Researcher: The target is small ribosomal subunit protein bS16 from Bdellovibrionales: MVVIRLARFGKKHLSLYRVTVADQKYAATGRYLEIVGHFNQIPKGKDVGLTLKMDRVNHWIKLGAKPTERVMGLIRKYEKTEQKT

The starting binder is a nanobody of 120 residues: QVQLQESGGGLVQAGGSLRLSCAASGSTSSINRMGWYRQAPGKEREFVAGILLKSITNYADSVKGRFTISRDNDTVYLQMNSLKPEDTAVYYCAAASRGYSFKESEFDYWGQGTQVTVSS

The two are predicted to dock like this:
């Protein structure tokens, strides 16, 4: 089953994540089909904390990929930011 | 318990436009997706368009480029442009609280339908 999930990356103690499309059977930081976003849980200064390629997210969900609850939460957060502009 | 009420159906000439609305009432805070299905006489109900959260949209190939789905809180809209006689059907609003897909069996709540008739 294909899922859209967070994959932690970088060094220990970093709050950096890729939003990845991957087969559920592989480890979260292992094989993936596509990176569709990035999430920095603790952005500093002018850092952008969340980016999403929503056209790619939509594409994969249309094909049956299952977003995790954490990814659903990030989509909601992204949508709020777009509405306030 | 959620109740859905469609409006905006009617008779229109081919090439015309209609805007359908569907208002949800009741325990609506958990609704995460809404959509439109249609059923022509003697045919199975088919997917038309759906929206997950506020911006994740999907369309049947037969309506892509002509129909636009949007959502404002507990109301979903379907803007139907360049209508064709084959678009004639009863259009049903559907809603769900959990999951992520637009598969018909995953929708928990259904409206009573609104007739759309497109004349040649």

Where do they meet?

Modeller: On a mostly helical surface of the target. Numbering runs sequentially along each chain, not by an antibody scheme. From the binder's CDR2, Leu52, Leu53 and Ile56 cover a hydrophobic patch formed by target Met54, Ile61, Met72 and Ile75, flanked by hydrogen bonds to target Asn58 and Glu79. From CDR3, Tyr100 lies against a target loop at Ala65, Lys66 and Pro67. Every structure and binding outcome here is computed, and none is measured.

Researcher: Is changing binder Lys54 to Ile and Ser55 to Arg bad news for binding?

Modeller: Yes, predicted binding suffers badly against the starting design, our baseline. Both original residues hydrogen-bond to target Glu79, and Lys54 also bonds to target Gln83. The mutant has no reliable pose, so disruption of this polar edge is only an inference.

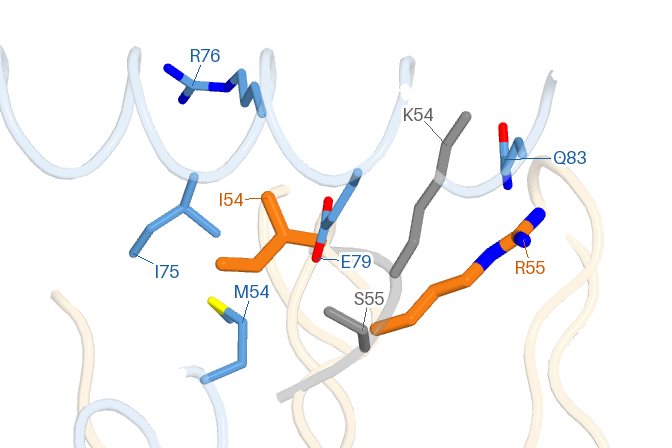
Lys54 to Ile and Ser55 to Arg on the earlier pose, with old side chains gray, new ones orange, and target residues, including Glu79 and Gln83, blue. Dashes in these pictures mark polar contacts in a single prediction; only those that persist from model to model count as bonds in the text.

Researcher: Does the mutant with Leu53 to Phe and Ser55 to Thr enhance binding?

Modeller: No, it reduces predicted binding. In the baseline, Leu53 fits against target Met72, Ile75 and Arg76, while Ser55 bonds to target Glu79. Both replacements add bulk that may crowd the helix, but the mutant cannot be placed with confidence.

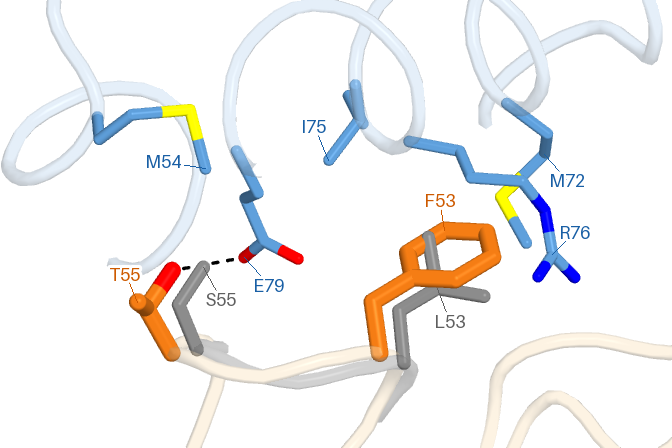
Leu53 to Phe and Ser55 to Thr beside target Met72, Ile75, Arg76 and Glu79.

Researcher: Predict how affinity shifts with binder Asn58 to Trp and Tyr100 to Val.

Modeller: Downward; predicted affinity drops steeply. Binder Asn58 rests against target Lys62, and Tyr100 covers the target loop. Valine may be too short to replace that ring, or tryptophan too large for its spot; there is no trustworthy pose to consult.

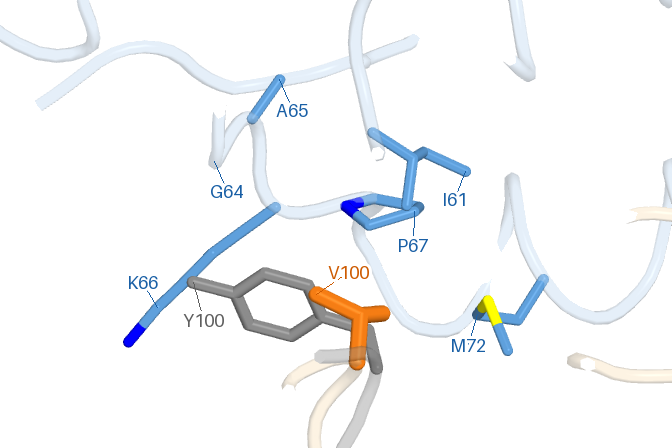
Tyr100 to Val beside target Ala65, Lys66 and Pro67.

Researcher: What is your verdict on Leu53 to Tyr with Thr57 to Gln: a help, a hindrance or neither?

Modeller: A large hindrance, by prediction. Binder Thr57 makes a backbone hydrogen bond to target Asn58, which glutamine could in principle keep. That casts suspicion on the bigger, more polar tyrosine beside target Met72 and Ile75, though the new contacts are uncertain.

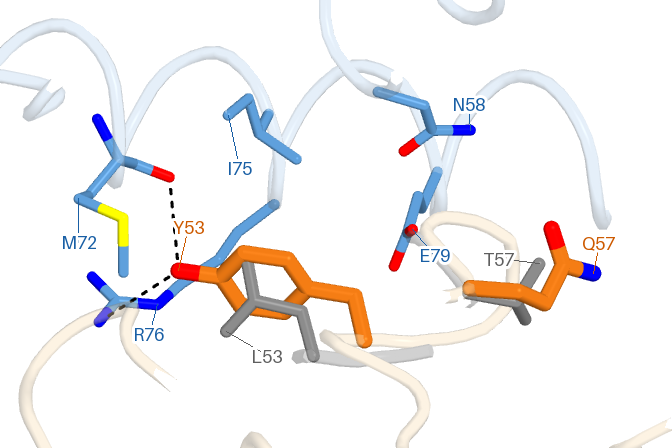
Leu53 to Tyr and Thr57 to Gln with target Asn58, Met72, Ile75 and Arg76.

Researcher: Which direction does binding move with Asn32 to Met and Ile56 to Met?

Modeller: Sharply downward in the prediction. Asn32, in the binder's CDR1, only grazes target Met72, whereas Ile56 nestles among target Met54, Asn58, Ile61 and Ile75. A longer, more flexible methionine may fill that space poorly, but no dependable pose shows it.

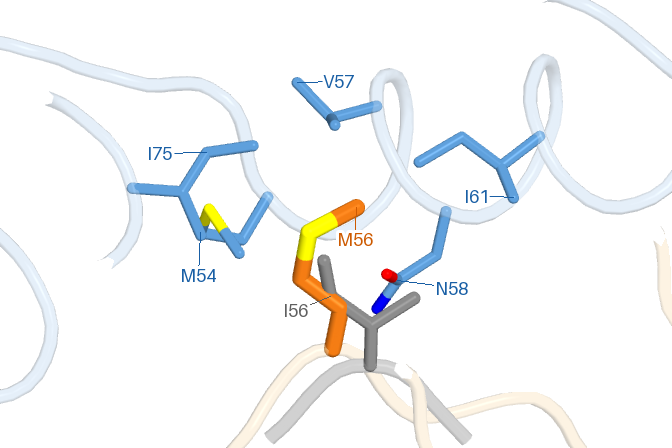
Ile56 to Met among target Met54, Asn58, Ile61 and Ile75.

Researcher: True or false: changing binder Thr57 to Lys and Asn58 to Gln weakens binding.

Modeller: False, predicted binding strengthens, and this mutant becomes the baseline. Lys57 keeps the backbone bond to target Asn58, and Gln58 lies against target Lys62 as the asparagine does. The partners are unchanged, so the contacts do not explain the gain.

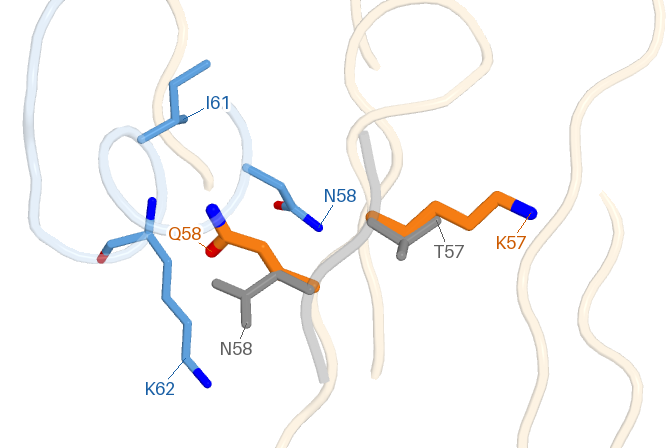
Binder Thr57 to Lys and Asn58 to Gln beside target Asn58, Ile61 and Lys62.

Researcher: Is Leu53 to Gly with Lys54 to Arg bad news?

Modeller: Yes, modelled binding suffers greatly. Glycine removes the side chain that meets target Met72, Ile75 and Arg76, and may loosen CDR2. Arginine keeps the positive charge near target Glu79, so glycine seems the likelier cause, although the mutant's placement is unresolved.

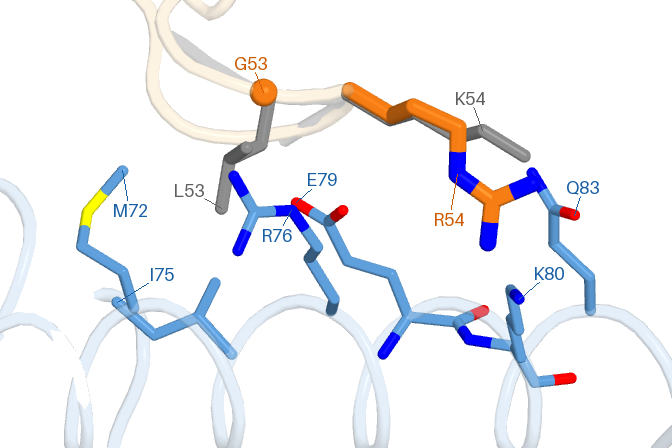
Leu53 to Gly and Lys54 to Arg on the earlier pose, with target Met72, Ile75, Arg76 and Glu79.

Researcher: Does Asn32 to His with Leu53 to Phe enhance binding?

Modeller: No, computed binding falls. Binder Asn32 brushes target Met72 and Arg76, while histidine brushes only Arg76. Phe53 reaches the same three target residues as leucine. The ring may fit them less comfortably, but such similar contacts leave the cause open.

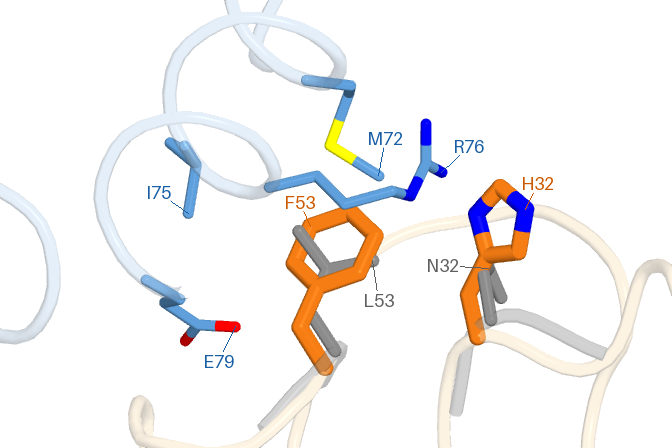
Asn32 to His and Leu53 to Phe near target Met72, Ile75 and Arg76.

Researcher: Predict the shift in affinity for Leu52 to Ile and Lys57 to Glu.

Modeller: Downward; affinity is expected to drop a long way, and no convincing pose emerges. In this baseline, Leu52 touches target Met72 and Lys57 bonds through the backbone to target Asn58. Branching closer to the backbone could spoil the first contact, and reversing the charge could also matter.

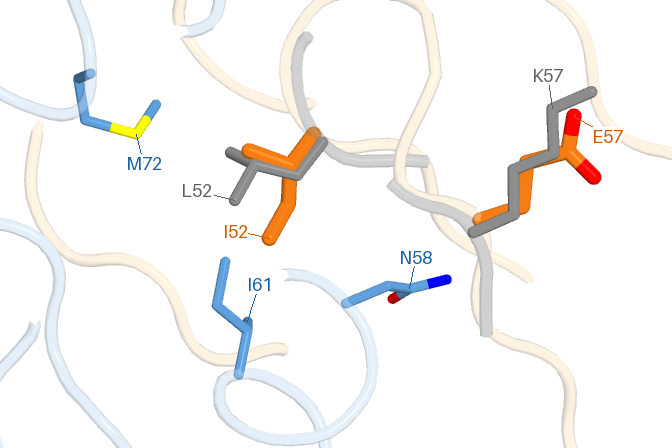
Leu52 to Ile and Lys57 to Glu with target Asn58, Ile61 and Met72.

Researcher: Is Leu52 to Met alone a help, a hindrance or neither?

Modeller: A predicted hindrance. Methionine keeps the contact with target Met72 and adds target Ile61, but elsewhere binder Tyr100 loses a hydrogen bond to the backbone of target Gly64. The longer side chain may shift how the binder sits, so an added contact need not be a gain.

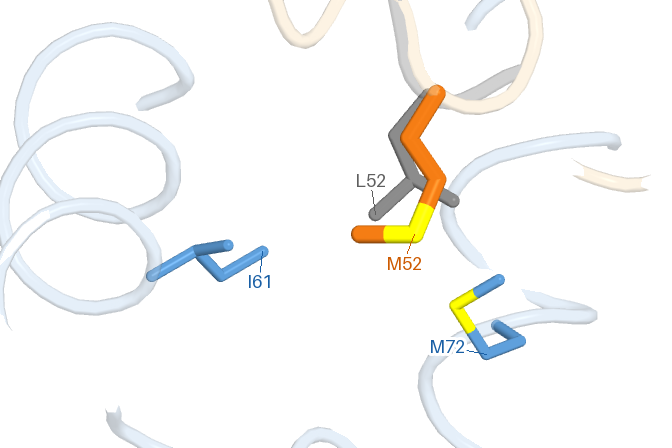
Leu52 to Met beside target Ile61 and Met72.

Researcher: Which way does binding move with Asn32 to Arg and Lys54 to Tyr?

Modeller: Upward in the prediction, and both replacements join the baseline. Where asparagine hardly reaches the target, Arg32 forms a salt bridge with target Glu69 and leans on Met72. Tyr54 keeps the backbone bond to target Glu79, and trades lysine's packing there and its bond to target Gln83 for packing against target Arg76. Either the charge pair or the ring could supply the gain.

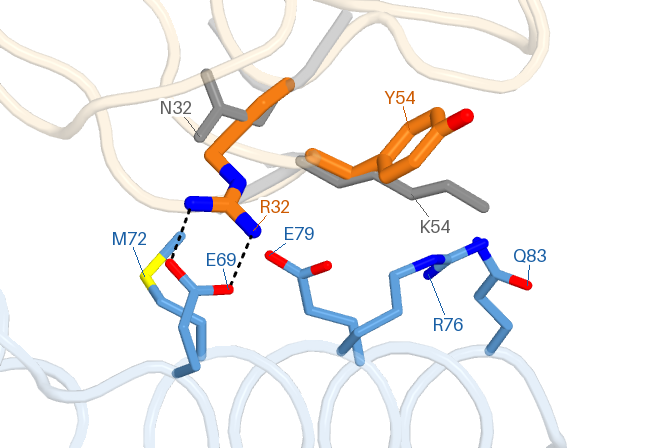
Asn32 to Arg and Lys54 to Tyr with target Glu69, Met72, Arg76 and Glu79.

Researcher: True or false: Tyr54 to Phe with Tyr100 to Ser makes a weaker binder.

Modeller: True, it is predicted to be much weaker, with no credible pose. Phenylalanine retains a ring that could meet target Arg76. Serine lacks the ring that covers target Ala65, Lys66 and Pro67, and may also forfeit the bond to target Gly64. I suspect the serine, though this pair does not isolate it.

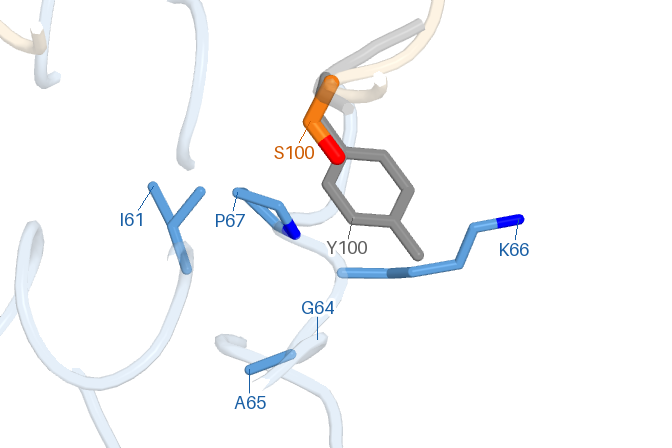
Tyr100 to Ser beside target Gly64, Ala65, Lys66 and Pro67.

Researcher: Is Ile56 to Leu bad news for binding?

Modeller: No, good news: predicted binding rises, and Leu56 enters the baseline. It keeps target Met54, Asn58 and Ile75 as partners but no longer touches Ile61. The two side chains are the same size and branch differently, so a more comfortable shape is a plausible reason.

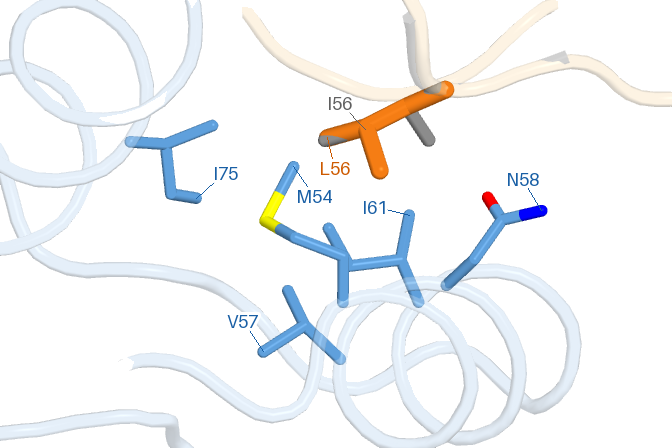
Ile56 to Leu among target Met54, Asn58, Ile61 and Ile75.

Researcher: Does the Ser55 to His mutant enhance binding?

Modeller: No, it greatly reduces modelled binding. Histidine keeps the backbone bond and packing with target Glu79 and reaches target Gln83, but serine's side-chain hydrogen bond to Glu79 is gone. Binder Tyr54 also comes off target Arg76. The small hydroxyl probably serves the carboxylate without displacing the neighbouring ring.

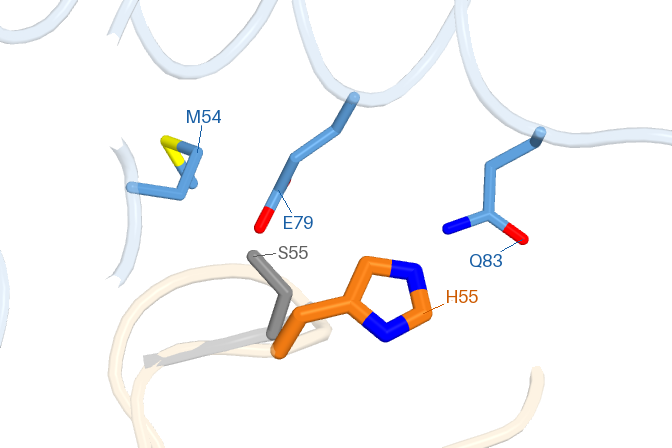
Ser55 to His near target Met54, Glu79 and Gln83.

Researcher: Predict where affinity goes with Tyr54 to Gln and Tyr100 to Leu.

Modeller: Downward; computed affinity falls heavily. The binder gives up two rings, one against target Arg76 and one against the loop around target Pro67. Losing those broad surfaces is a reasonable explanation, though the mutant's own contacts cannot be read reliably.

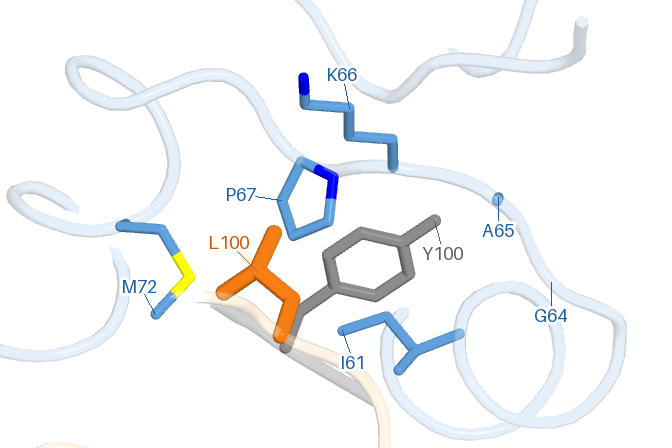
Tyr100 to Leu on the earlier pose, beside target Ala65, Lys66 and Pro67.

Researcher: Your verdict on Leu56 to Arg with Lys57 to Arg: help, hindrance or neither?

Modeller: A severe hindrance to predicted binding. Binder position 57 stays positive, and its bond to target Asn58 uses the backbone. Arg56, however, would bring a charge against hydrophobic target Met54 and Ile75. That is the likelier problem, with no firm pose to confirm it.

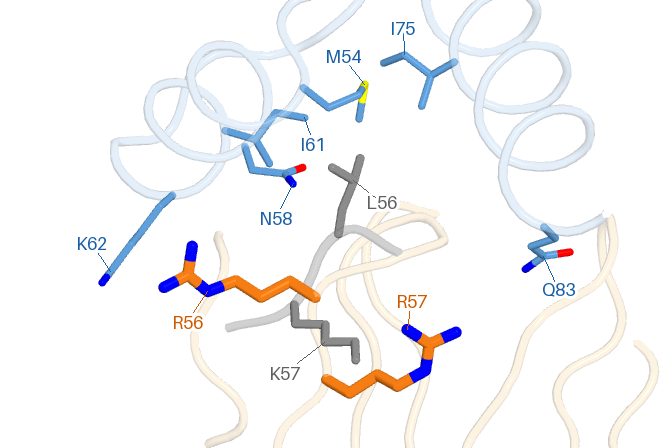
Leu56 to Arg and Lys57 to Arg with target Met54, Asn58, Lys62 and Ile75.

Researcher: Which direction does binding move with Leu53 to Phe and Leu56 to Ile?

Modeller: Far downward, as modelled. Phe53 keeps leucine's partners and Ile56 regains target Ile61, but binder Leu52 loses Ile61 and Tyr54 loses target Arg76. Binder Tyr100 picks up target Met72, while binder Lys64 comes near the like charge of target Lys62. The pair undoes a favorable replacement and appears to reseat the interface.

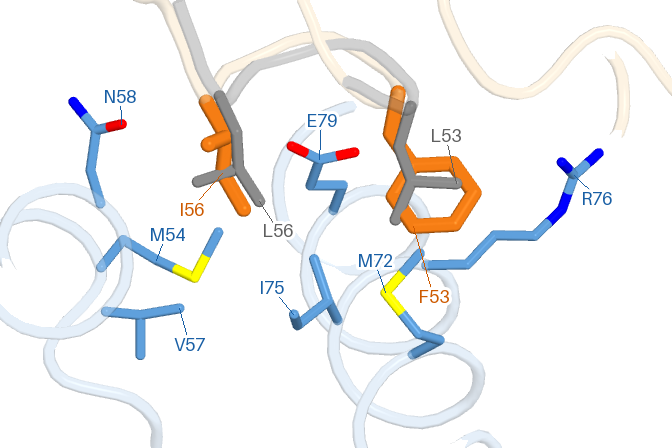
Leu53 to Phe and Leu56 to Ile with target Met54, Asn58, Met72, Ile75 and Arg76.

Researcher: True or false: Tyr100 to Arg makes a weaker binder.

Modeller: True, far weaker by prediction. The pose itself changes. Arg100 leaves the loop that tyrosine covers, bonds to the backbone of target Thr81, Glu82 and Lys84, and rests on Lys84. This single replacement suggests that the tyrosine helps hold the binder in its original orientation.

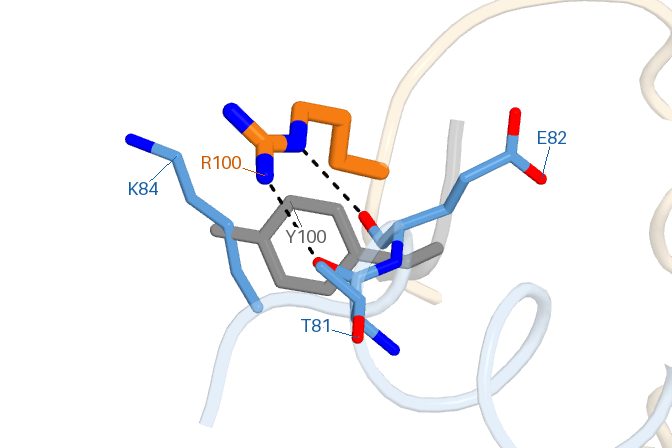
Tyr100 to Arg with the old binder laid onto the new pose, near target Thr81, Glu82 and Lys84.

Researcher: Which design comes out best overall?

Modeller: The one carrying Asn32 to Arg, Lys54 to Tyr, Ile56 to Leu, Thr57 to Lys and Asn58 to Gln. Its predicted binding is far better than the starting design's, and its interface is modelled with moderate confidence. Its sequence is: QVQLQESGGGLVQAGGSLRLSCAASGSTSSIRRMGWYRQAPGKEREFVAGILLYSLKQYADSVKGRFTISRDNDTVYLQMNSLKPEDTAVYYCAAASRGYSFKESEFDYWGQGTQVTVSS

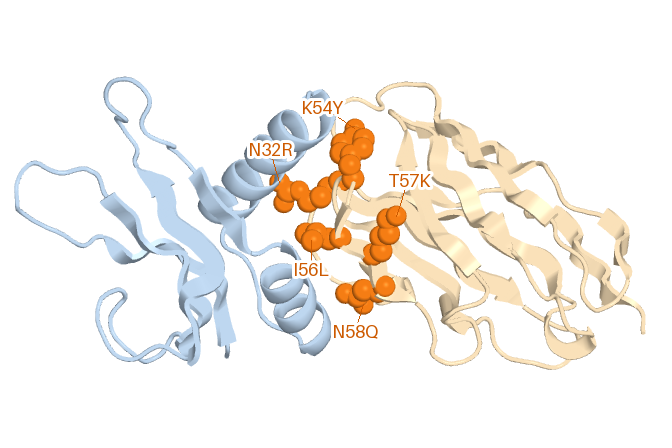
The whole final complex, with the target pale blue, the binder pale orange and side chains that differ from the start as orange spheres.

Researcher: What does this target want from a binder?

Modeller: The predictions favor leucines at binder positions 52, 53 and 56, covering target Met54, Ile61, Met72 and Ile75. Shape seems to count, since leucine beats methionine at 52 and isoleucine at 56. Around that core they favor a small hydrogen-bond donor, Ser55, for target Glu79, and the ring of Tyr100 on the target loop.

They also favor binder Arg32 reaching target Glu69 together with Tyr54 against target Arg76, and binder Lys57 with Gln58 beside target Asn58 and Lys62. Those gains are known only as pairs.

They disfavor histidine at binder position 55 and arginine at 100. Every mutant with an aromatic ring or glycine at 53, methionine or arginine at 56, or a smaller residue at 100 also fares worse, though always alongside a second replacement.